A phenylalanine stood out among the helical residues of the target, a DUF1330 domain-containing protein from Rhodobacterales. Near this aromatic ring ran strands that mixed hydrophobic side chains with threonines and lysines.

Target sequence: MSVTVVAMVTLNDDEPMALAEYFRVTGPLMERAGAVITKTFDINEVVVGHRPAKKVFIVEYPSRAAVDMVFKSPEYEAVKPTRDIAFSEYSVTVAADNEAAAADVASVD

The binder was a nanobody (VHH) that began as: EVQLVESGGGLVQPGRSLTLSCAASGFDFSGAAMGWYRQAPGKQRELVAAIEGSDTYYIDSVRGRFTISRDNAKNSIYLQMNSLRPEDTALYYCARVFRITPDLWFVGYWGQGTQVTVSS

A model of the two together, with the target as the first chain:
Amino acid sequence: MSVTVVAMVTLNDDEPMALAEYFRVTGPLMERAGAVITKTFDINEVVVGHRPAKKVFIVEYPSRAAVDMVFKSPEYEAVKPTRDIAFSEYSVTVAADNEAAAADVASVD
Amino acid sequence: EVQLVESGGGLVQPGRSLTLSCAASGFDFSGAAMGWYRQAPGKQRELVAAIEGSDTYYIDSVRGRFTISRDNAKNSIYLQMNSLRPEDTALYYCARVFRITPDLWFVGYWGQGTQVTVSS
């Protein structure tokens, strides 16, 4: 079943070439893996605590294996130094959607 | 499953018009930014036009000749191409896009493309 990935990032706006290269490499990887960005957020205000990042991407992958098609690929390994320049904060995590997980089980064909 | 299906391409004479259509499915279309890209033989894909909400963007070579529009009820975008020139000959792709910075777009999905050929 589909897997939700939460990416929390802060772009390094001083590095537009690194940002462009990162997305040039990762765009096709995500396309081939069937990844779908379903929502994005800009984090505008801290109510309590610290801002974890400036941007959040909610990404649906068709399977857990599809996540590995991107993040364990030779292309992704090669772009990691560029990633580290392009983003000052970067995390990619797999999350469970408890409501959607129950619905997905019920609707499996 | 995300699908972007282009149509409306063809062979036309210079100075004529075409309208391209792209039907989208598999995502929340009304909140999405969408774009048209083109790839001429031997060249890289390039942005032609993009639409985000009511805001539209065009490259200089098509400004004033091409108009991007959307119909959220039909989950579709359109590209009206007027005053076509031979240099507009390309495979035209519909794309779901995300604006990363004012100058940088990320293409999340590509359509299969529809060929536009402008020649005498």
């Amino acid at each position: 079943m589909s897997v939700t990935v939460v990416a929390m990032v802060t772009l390094n706006d001083d590095e537009p070439m690194a940002l462009a290269e990162y997305f040039r490499v990762t765009g096709p990887l995500m396309e081939r893996a069937g990844a779908v960005i379903t929502k994005t957020f800009d984090i505008n205000e801290v109510v309590v605590g610290h801002r974890p990042a400036k941007k959040v991407f909610i990404v649906e992958y068709p399977s857990r294996a599809a996540v590995d098609m991107v993040f364990k690929s030779p292309e992704y390994e090669a772009v990691k130094p560029t990633r580290d320049i392009a983003f000052s904060e970067y995390s990619v995590t797999v999350a469970a959607d408890n409501e959607a997980a129950a619905a997905d089980v019920a609707s499996v064909d | 499953e995300v699908q972007l299906v282009e149509s409306g391409g063809g062979l036309v004479q210079p100075g004529r018009s075409l309208t391209l259509s792209c039907a989208a499915s598999g995502f929340d279309f009304s909140g999405a930014a969408m774009g048209w890209y083109r790839q001429a033989p031997g060249k890289q894909r390039e942005l032609v036009a993009a639409i985000e909400g009511s805001d539209t963007y065009y490259i200089d070579s098509v400004r004033g000749r091409f108009t991007i529009s959307r119909d959220n009820a039909k989950n579709s975008i359109y590209l009206q191409m007027n005053s076509l020139r031979p240099e507009d000959t390309a495979l035209y792709y519909c794309a779901r896009v995300f604006r990363i910075t004012p100058d940088l777009w990320f293409v999340g999905y590509w359509g299969q493309g529809t060929q536009v050929t402008v020649s005498s």

Structures and outcomes alike were computed, so every comparison here rested on prediction and none on measured affinity. Each variant was made from the template, meaning the best design so far, and judged against it. All changes were in the binder, and numbering ran sequentially along each chain, without an antibody scheme.

## Variant 1: I100D

Ile100, in the binder's CDR3 loop, became a negatively charged aspartate. The starting design could not be placed reliably on the target, so the isoleucine had no known partners. Predicted binding was weaker, and the template stayed. The variant's placement was also uncertain, leaving the loss of hydrophobic surface as only a possible cause.

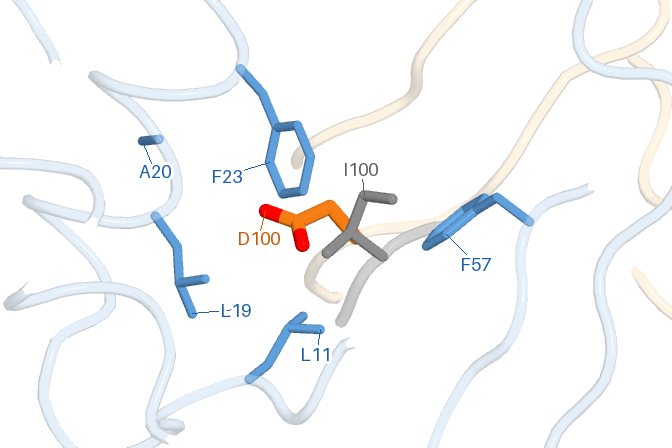
I100D, with the old side chain in gray, the new one in orange, and target residues including Leu19, Phe23 and Phe57 in blue. Throughout, dashed lines are the polar contacts of just the one model drawn; the description keeps to bonds found in a majority of the models.

## Variant 2: I100Q

The same isoleucine was changed to glutamine, which is polar but neutral. This variant scored below the template and was set aside. No dependable pose emerged, but the result suggested that charge alone had not been the trouble with aspartate.

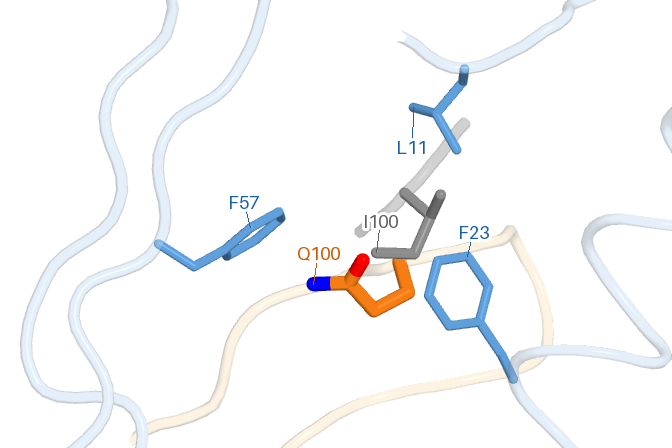
I100Q, shown with target Leu11, Phe23 and Phe57.

## Variant 3: R96S and Y109R

At opposite ends of CDR3, Arg96 became a small serine and Tyr109 became arginine, in effect relocating a positive charge. Neither old residue had assignable contacts. Predicted affinity was about the same, and the template was retained. With the pose unresolved, two neutral changes could not be told from two that cancelled.

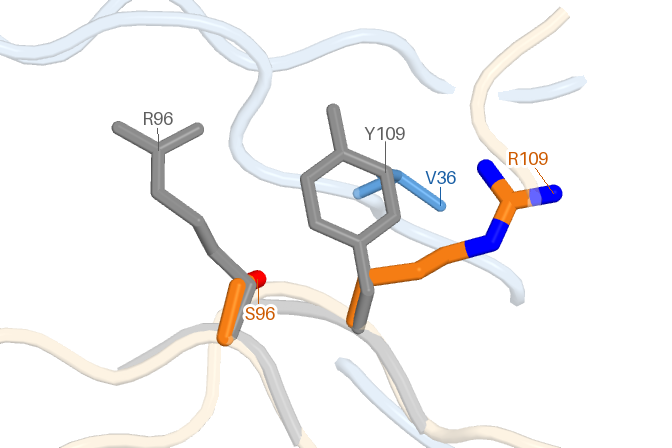
R96S and Y109R with target Val36, the old binder laid onto the new pose.

## Variant 4: F98M

Flexible methionine replaced the ring of Phe98 in CDR3, whose partners were unknown. Predicted binding hardly moved, and the change was not kept. Both side chains are hydrophobic, but there was no trustworthy model to show whether they did the same job.

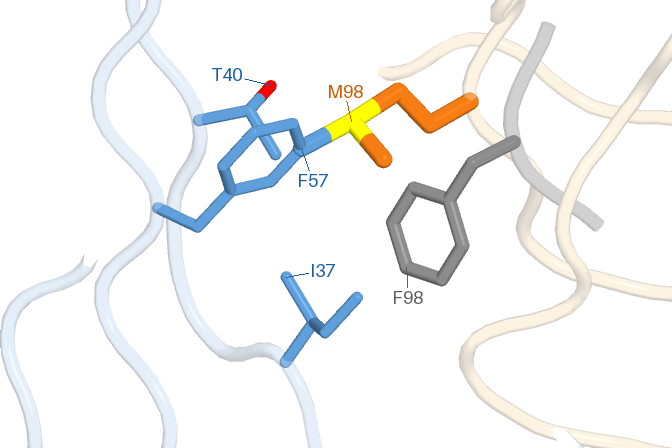
F98M, shown with target Ile37, Thr40 and Phe57.

## Variant 5: I100Y and F106Q

Two CDR3 residues without established contacts changed together, Ile100 to the larger tyrosine and Phe106 to polar glutamine. The result was a predicted loss, so both were dropped. The binding mode remained unclear, and neither change could be blamed individually.

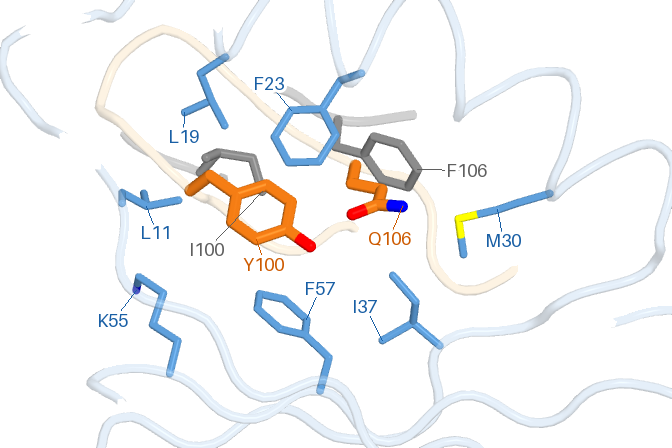
I100Y and F106Q among target residues including Phe23, Ile37, Lys55 and Phe57.

## Variant 6: R96K and L104R

Lysine preserved the charge of Arg96, while arginine added another in place of Leu104 in CDR3. What the old residues touched was uncertain. Predicted affinity decreased, and the template stood. Losing a hydrophobic leucine may have mattered, though no reliable contacts supported that reading.

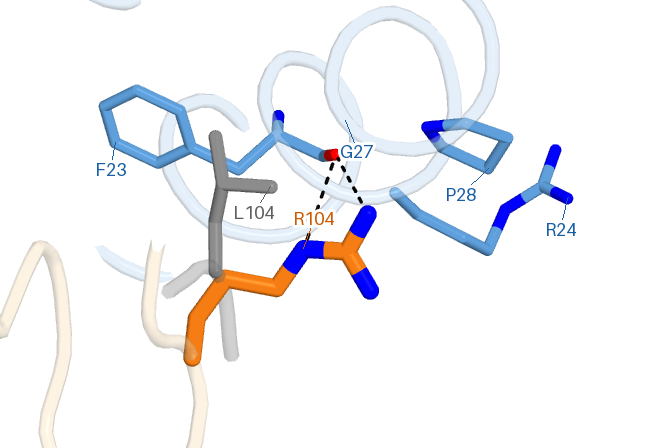
L104R with target Phe23, Arg24, Gly27 and Pro28, the old binder laid onto the new pose.

## Variant 7: F98W and F106R

Phe98 grew to tryptophan and Phe106 became arginine, altering two rings with no defined place on the target. The variant scored about level with the template and was not adopted. It too lacked a credible pose, so contacts offered no explanation.

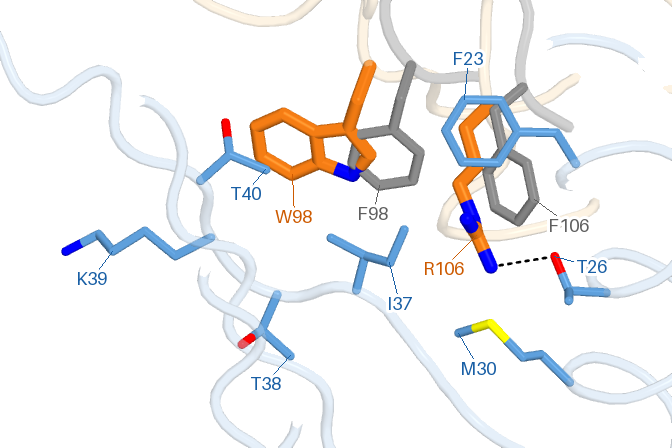
F98W and F106R with target residues including Phe23, Met30, Ile37 and Thr40.

## Variant 8: V107P

Proline replaced Val107, another CDR3 residue whose contacts could not be assigned. The variant was predicted to bind better and became the template.

The nanobody now had a pose clear enough to interpret, yet Pro107 only grazed target Ile37. Proline's ring restricts the backbone, so the benefit may have come from holding the loop in a shape that presented its neighbors to the target. A residue can matter in this way while burying little surface itself.

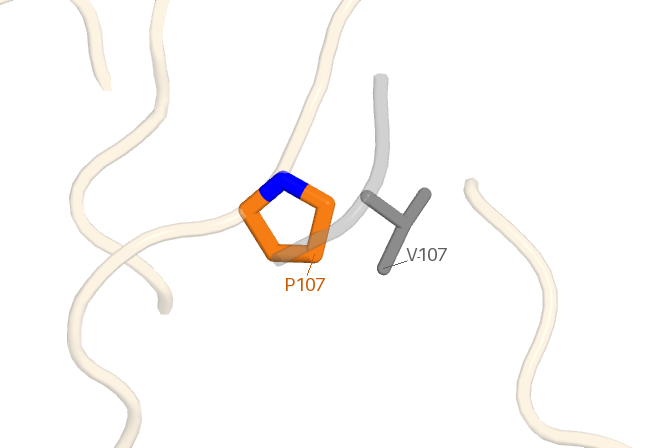
V107P, with no target residue close enough to be drawn.

## Variant 9: F98N and F106L

On the Pro107 template, Phe98 became asparagine and Phe106 became leucine. The first ring had lain along target Ile37, Thr38, Lys39 and Thr40, and the second against target Phe23, Gly27, Met30 and Ile37. Predicted affinity increased, and both changes were carried forward.

Asn98 kept target Ile37 and Thr40, while Leu106 kept target Phe23 and Ile37. Elsewhere, binder Arg96 gained a hydrogen bond to the backbone of target Thr38, and binder Leu104 lost touch with target Ala20. Smaller side chains may have let the loop settle more comfortably against the strand, although the credit could not be divided between them.

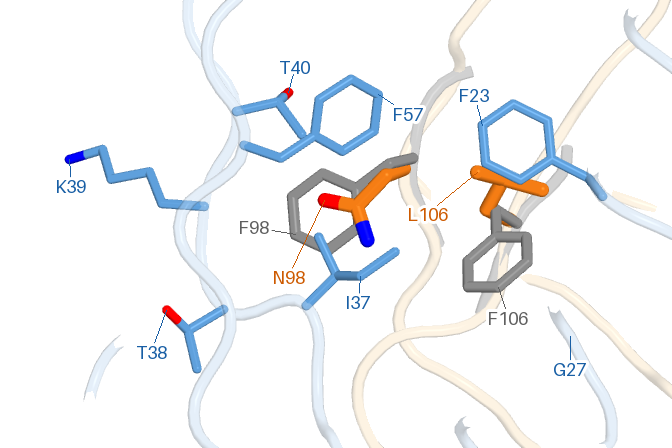
F98N and F106L with target residues including Phe23, Gly27 and Ile37 through Thr40.

## Variant 10: N98H and P102E

Asn98, which rested on target Ile37 and Thr40, became histidine. Pro102, a CDR3 residue with no consistent target contact, became glutamate. Predicted binding was stronger, making this the new template.

His98 held both earlier contacts, reached target Lys39 and formed a hydrogen bond to the backbone of target Ile37. The bond from binder Arg96 to target Thr38 disappeared, and Glu102 found no steady partner. Histidine combines a flat packing surface with hydrogen-bonding nitrogens, which plausibly suited a strand with accessible backbone. An indirect contribution from P102E remained possible.

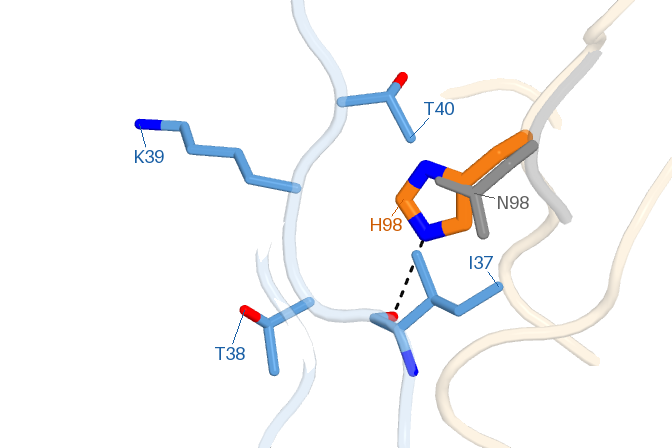
N98H beside target Ile37, Thr38, Lys39 and Thr40.

## Variant 11: I100L and P107W

Ile100 became its isomer leucine, and Pro107 became tryptophan. The isoleucine had packed against target Lys55 and Phe57, with its own backbone hydrogen-bonded to that lysine, while the proline had just brushed target Ile37. The pair brought a predicted loss and was discarded.

Leu100 touched target Leu11, Leu19 and Phe23 as well as Lys55 and Phe57, but the hydrogen bond was gone. Trp107 lay against target Met30 and Glu31. The wider contact apparently failed to repay the loss of the bond, of proline's rigidity, or of both.

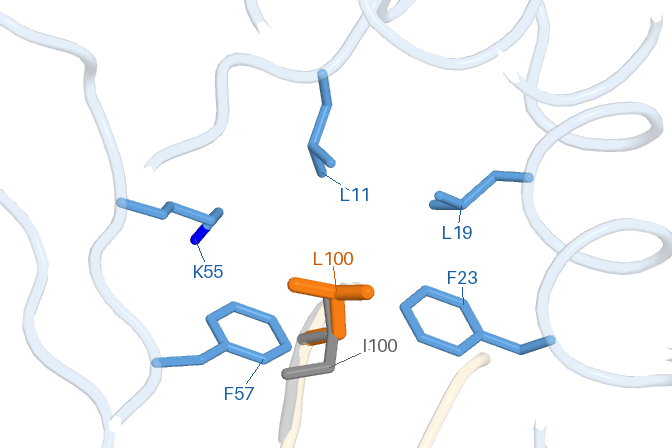
I100L among target Leu11, Leu19, Phe23, Lys55 and Phe57.

## Variant 12: G108T and Y109L

At the end of CDR3, Gly108 became threonine and Tyr109 became leucine. The glycine had skimmed target Val36 and Ile37, and the tyrosine had covered target Val36 and Thr38. Predicted affinity decreased sharply, so the template was unchanged.

The pose shifted, leaving Thr108 in faint contact with target Gly27, Pro28 and Glu31 and Leu109 without a steady partner. Target Glu31 traded its salt bridge with binder Arg45 for one with binder Arg96. Binder His98 lost its hydrogen bond to target Ile37 and its contact with target Lys39, though binder Ile100 and Leu106 reached target Phe23 and Gly27, respectively. Added bulk at 108, removal of the tyrosine ring, or both may have dislodged the loop from the strand.

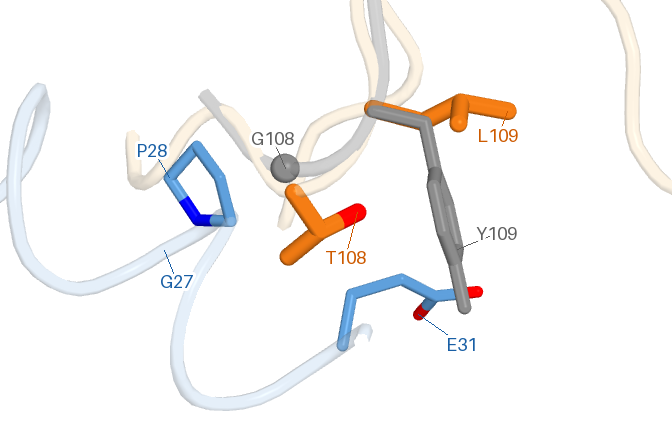
G108T and Y109L with target Gly27, Pro28 and Glu31, the old binder laid onto the new pose.

## Variant 13: L106Y and G108I

Tyrosine replaced Leu106, which sat against target Phe23 and Ile37, and isoleucine replaced Gly108, which lightly touched target Val36 and Ile37. This variant was predicted to bind far worse and was not kept. It could no longer be placed with confidence. Crowding was a reasonable guess, since both residues had grown, but no contacts could confirm it.

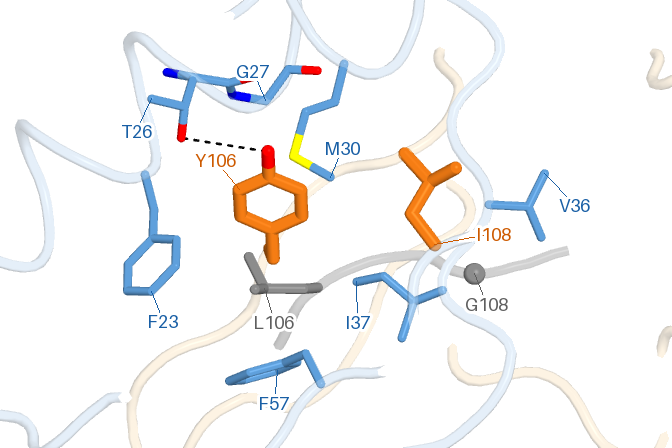
L106Y and G108I with target residues including Phe23, Met30, Val36 and Ile37.

## Variant 14: L106W

Leu106 alone was changed, putting tryptophan where leucine had met target Phe23 and Ile37. The variant scored far below the template, which kept its leucine.

Trp106 retained both partners and added target Gly27, while binder Ile100 gained target Phe23. These contacts did not explain the drop. The large, rigid ring may have fitted awkwardly between helix and strand.

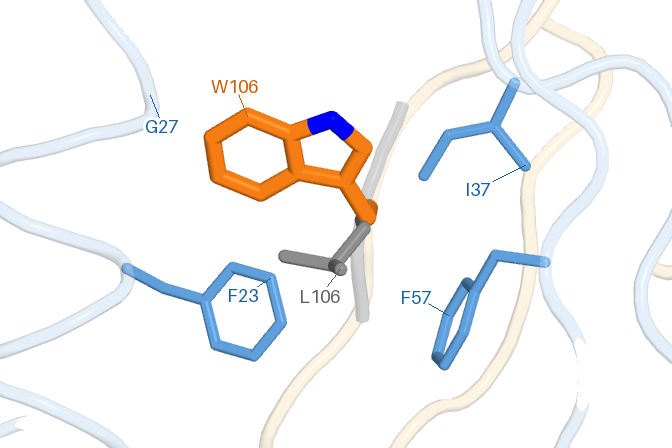
L106W beside target Phe23, Gly27, Ile37 and Phe57.

## Variant 15: G108F

Phenylalanine took the place of Gly108, which had made only glancing contact with target Val36 and Ile37. A large predicted loss followed, and glycine was retained.

Phe108 packed against target Val36, but binder Tyr109 lost both that residue and target Thr38, and binder Leu106 lost target Ile37. The new ring seemed to gain its contact by displacing its neighbors. Glycine's lack of a side chain, or its backbone freedom, probably let this stretch lie close to the strand, consistent with the threonine and isoleucine variants.

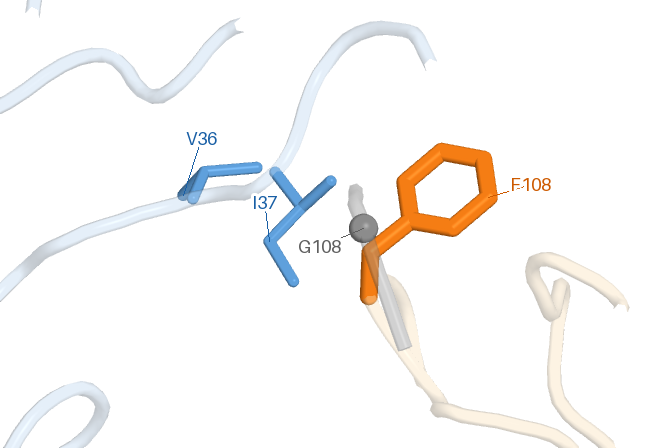
G108F beside target Val36 and Ile37.

## Variant 16: L106M and Y109M

Methionine replaced both Leu106, which touched target Phe23 and Ile37, and Tyr109, which touched target Val36 and Thr38. Predicted binding was weaker, and neither change was adopted.

Met106 preserved the leucine's partners and binder Ile100 gained target Phe23, but Met109 held only target Val36. A narrow, flexible chain may have covered the strand less well than a ring, although a cost at 106 could not be excluded.

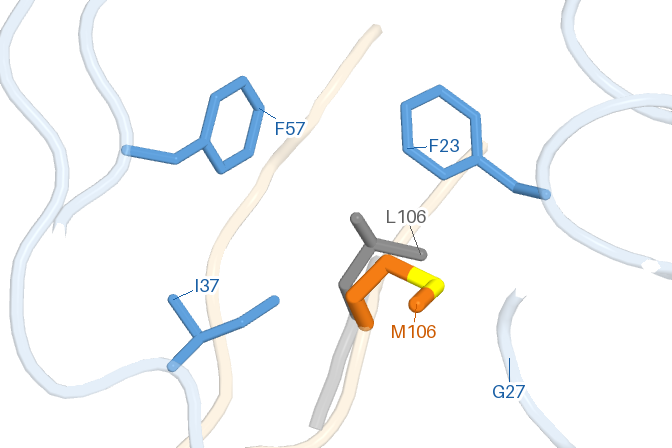
L106M beside target Phe23, Gly27, Ile37 and Phe57.

## Variant 17: I100R

Arginine replaced Ile100, which leaned on target Lys55 and Phe57 and hydrogen-bonded to the lysine through its backbone. Predicted binding was much weaker, and the template stayed.

No reliable pose remained. A long, positively charged side chain was probably a poor match for a hydrophobic patch bordered by a lysine, in keeping with the earlier predicted losses for polar residues here.

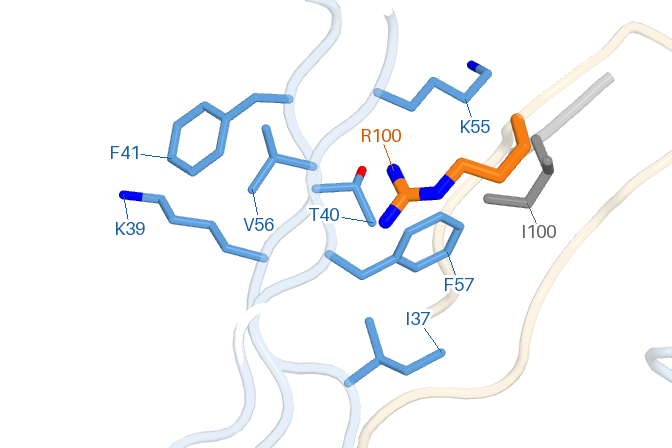
I100R with target residues including Thr40, Lys55 and Phe57, the variant laid onto the earlier design's pose.

## The resulting design

The best design overall was variant 10: EVQLVESGGGLVQPGRSLTLSCAASGFDFSGAAMGWYRQAPGKQRELVAAIEGSDTYYIDSVRGRFTISRDNAKNSIYLQMNSLRPEDTALYYCARVHRITEDLWLPGYWGQGTQVTVSS

It differed from the start by F98H, P102E, F106L and V107P, and was predicted to bind far better. Its interface was modelled with moderate confidence.

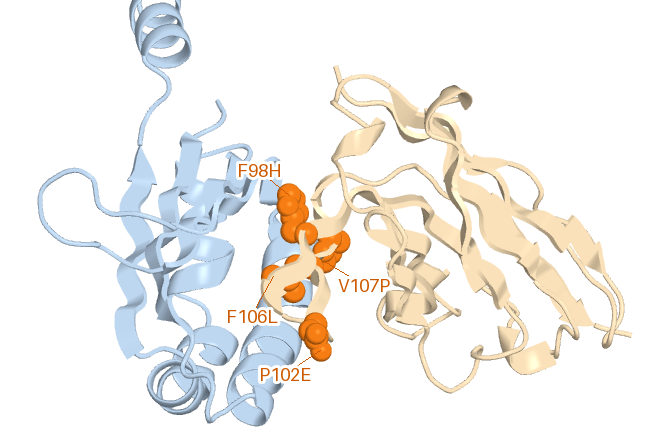
The whole final complex, with the target in pale blue, the binder in pale orange and side chains that differ from the start as orange spheres.

## What the predictions favored

CDR3 carried most of the interface. Along the target's strands, the predictions favored a compact ring able to hydrogen-bond at binder position 98, where histidine met target Ile37, Lys39 and Thr40. They favored hydrophobic isoleucine at 100 against target Lys55 and Phe57, and aromatic tyrosine at 109 over target Val36 and Thr38.

On the helical side, medium-sized aliphatic residues served well, with binder Leu104 on target Leu19 and Phe23, and binder Leu106 bridging target Phe23 and Ile37. The binder's framework also took part: Gln44 rested on target Pro28, while Arg45 formed a salt bridge with target Glu31 and Trp110 packed against it. Binder Pro107 and Gly108 touched little but appeared to shape and seat the loop.

The predictions argued against polar or charged residues at 100, tryptophan at 106 and added bulk at 108, and more tentatively against replacing Pro107 or Tyr109. They favored a loop that fitted closely as a whole over larger side chains that merely touched more of the target.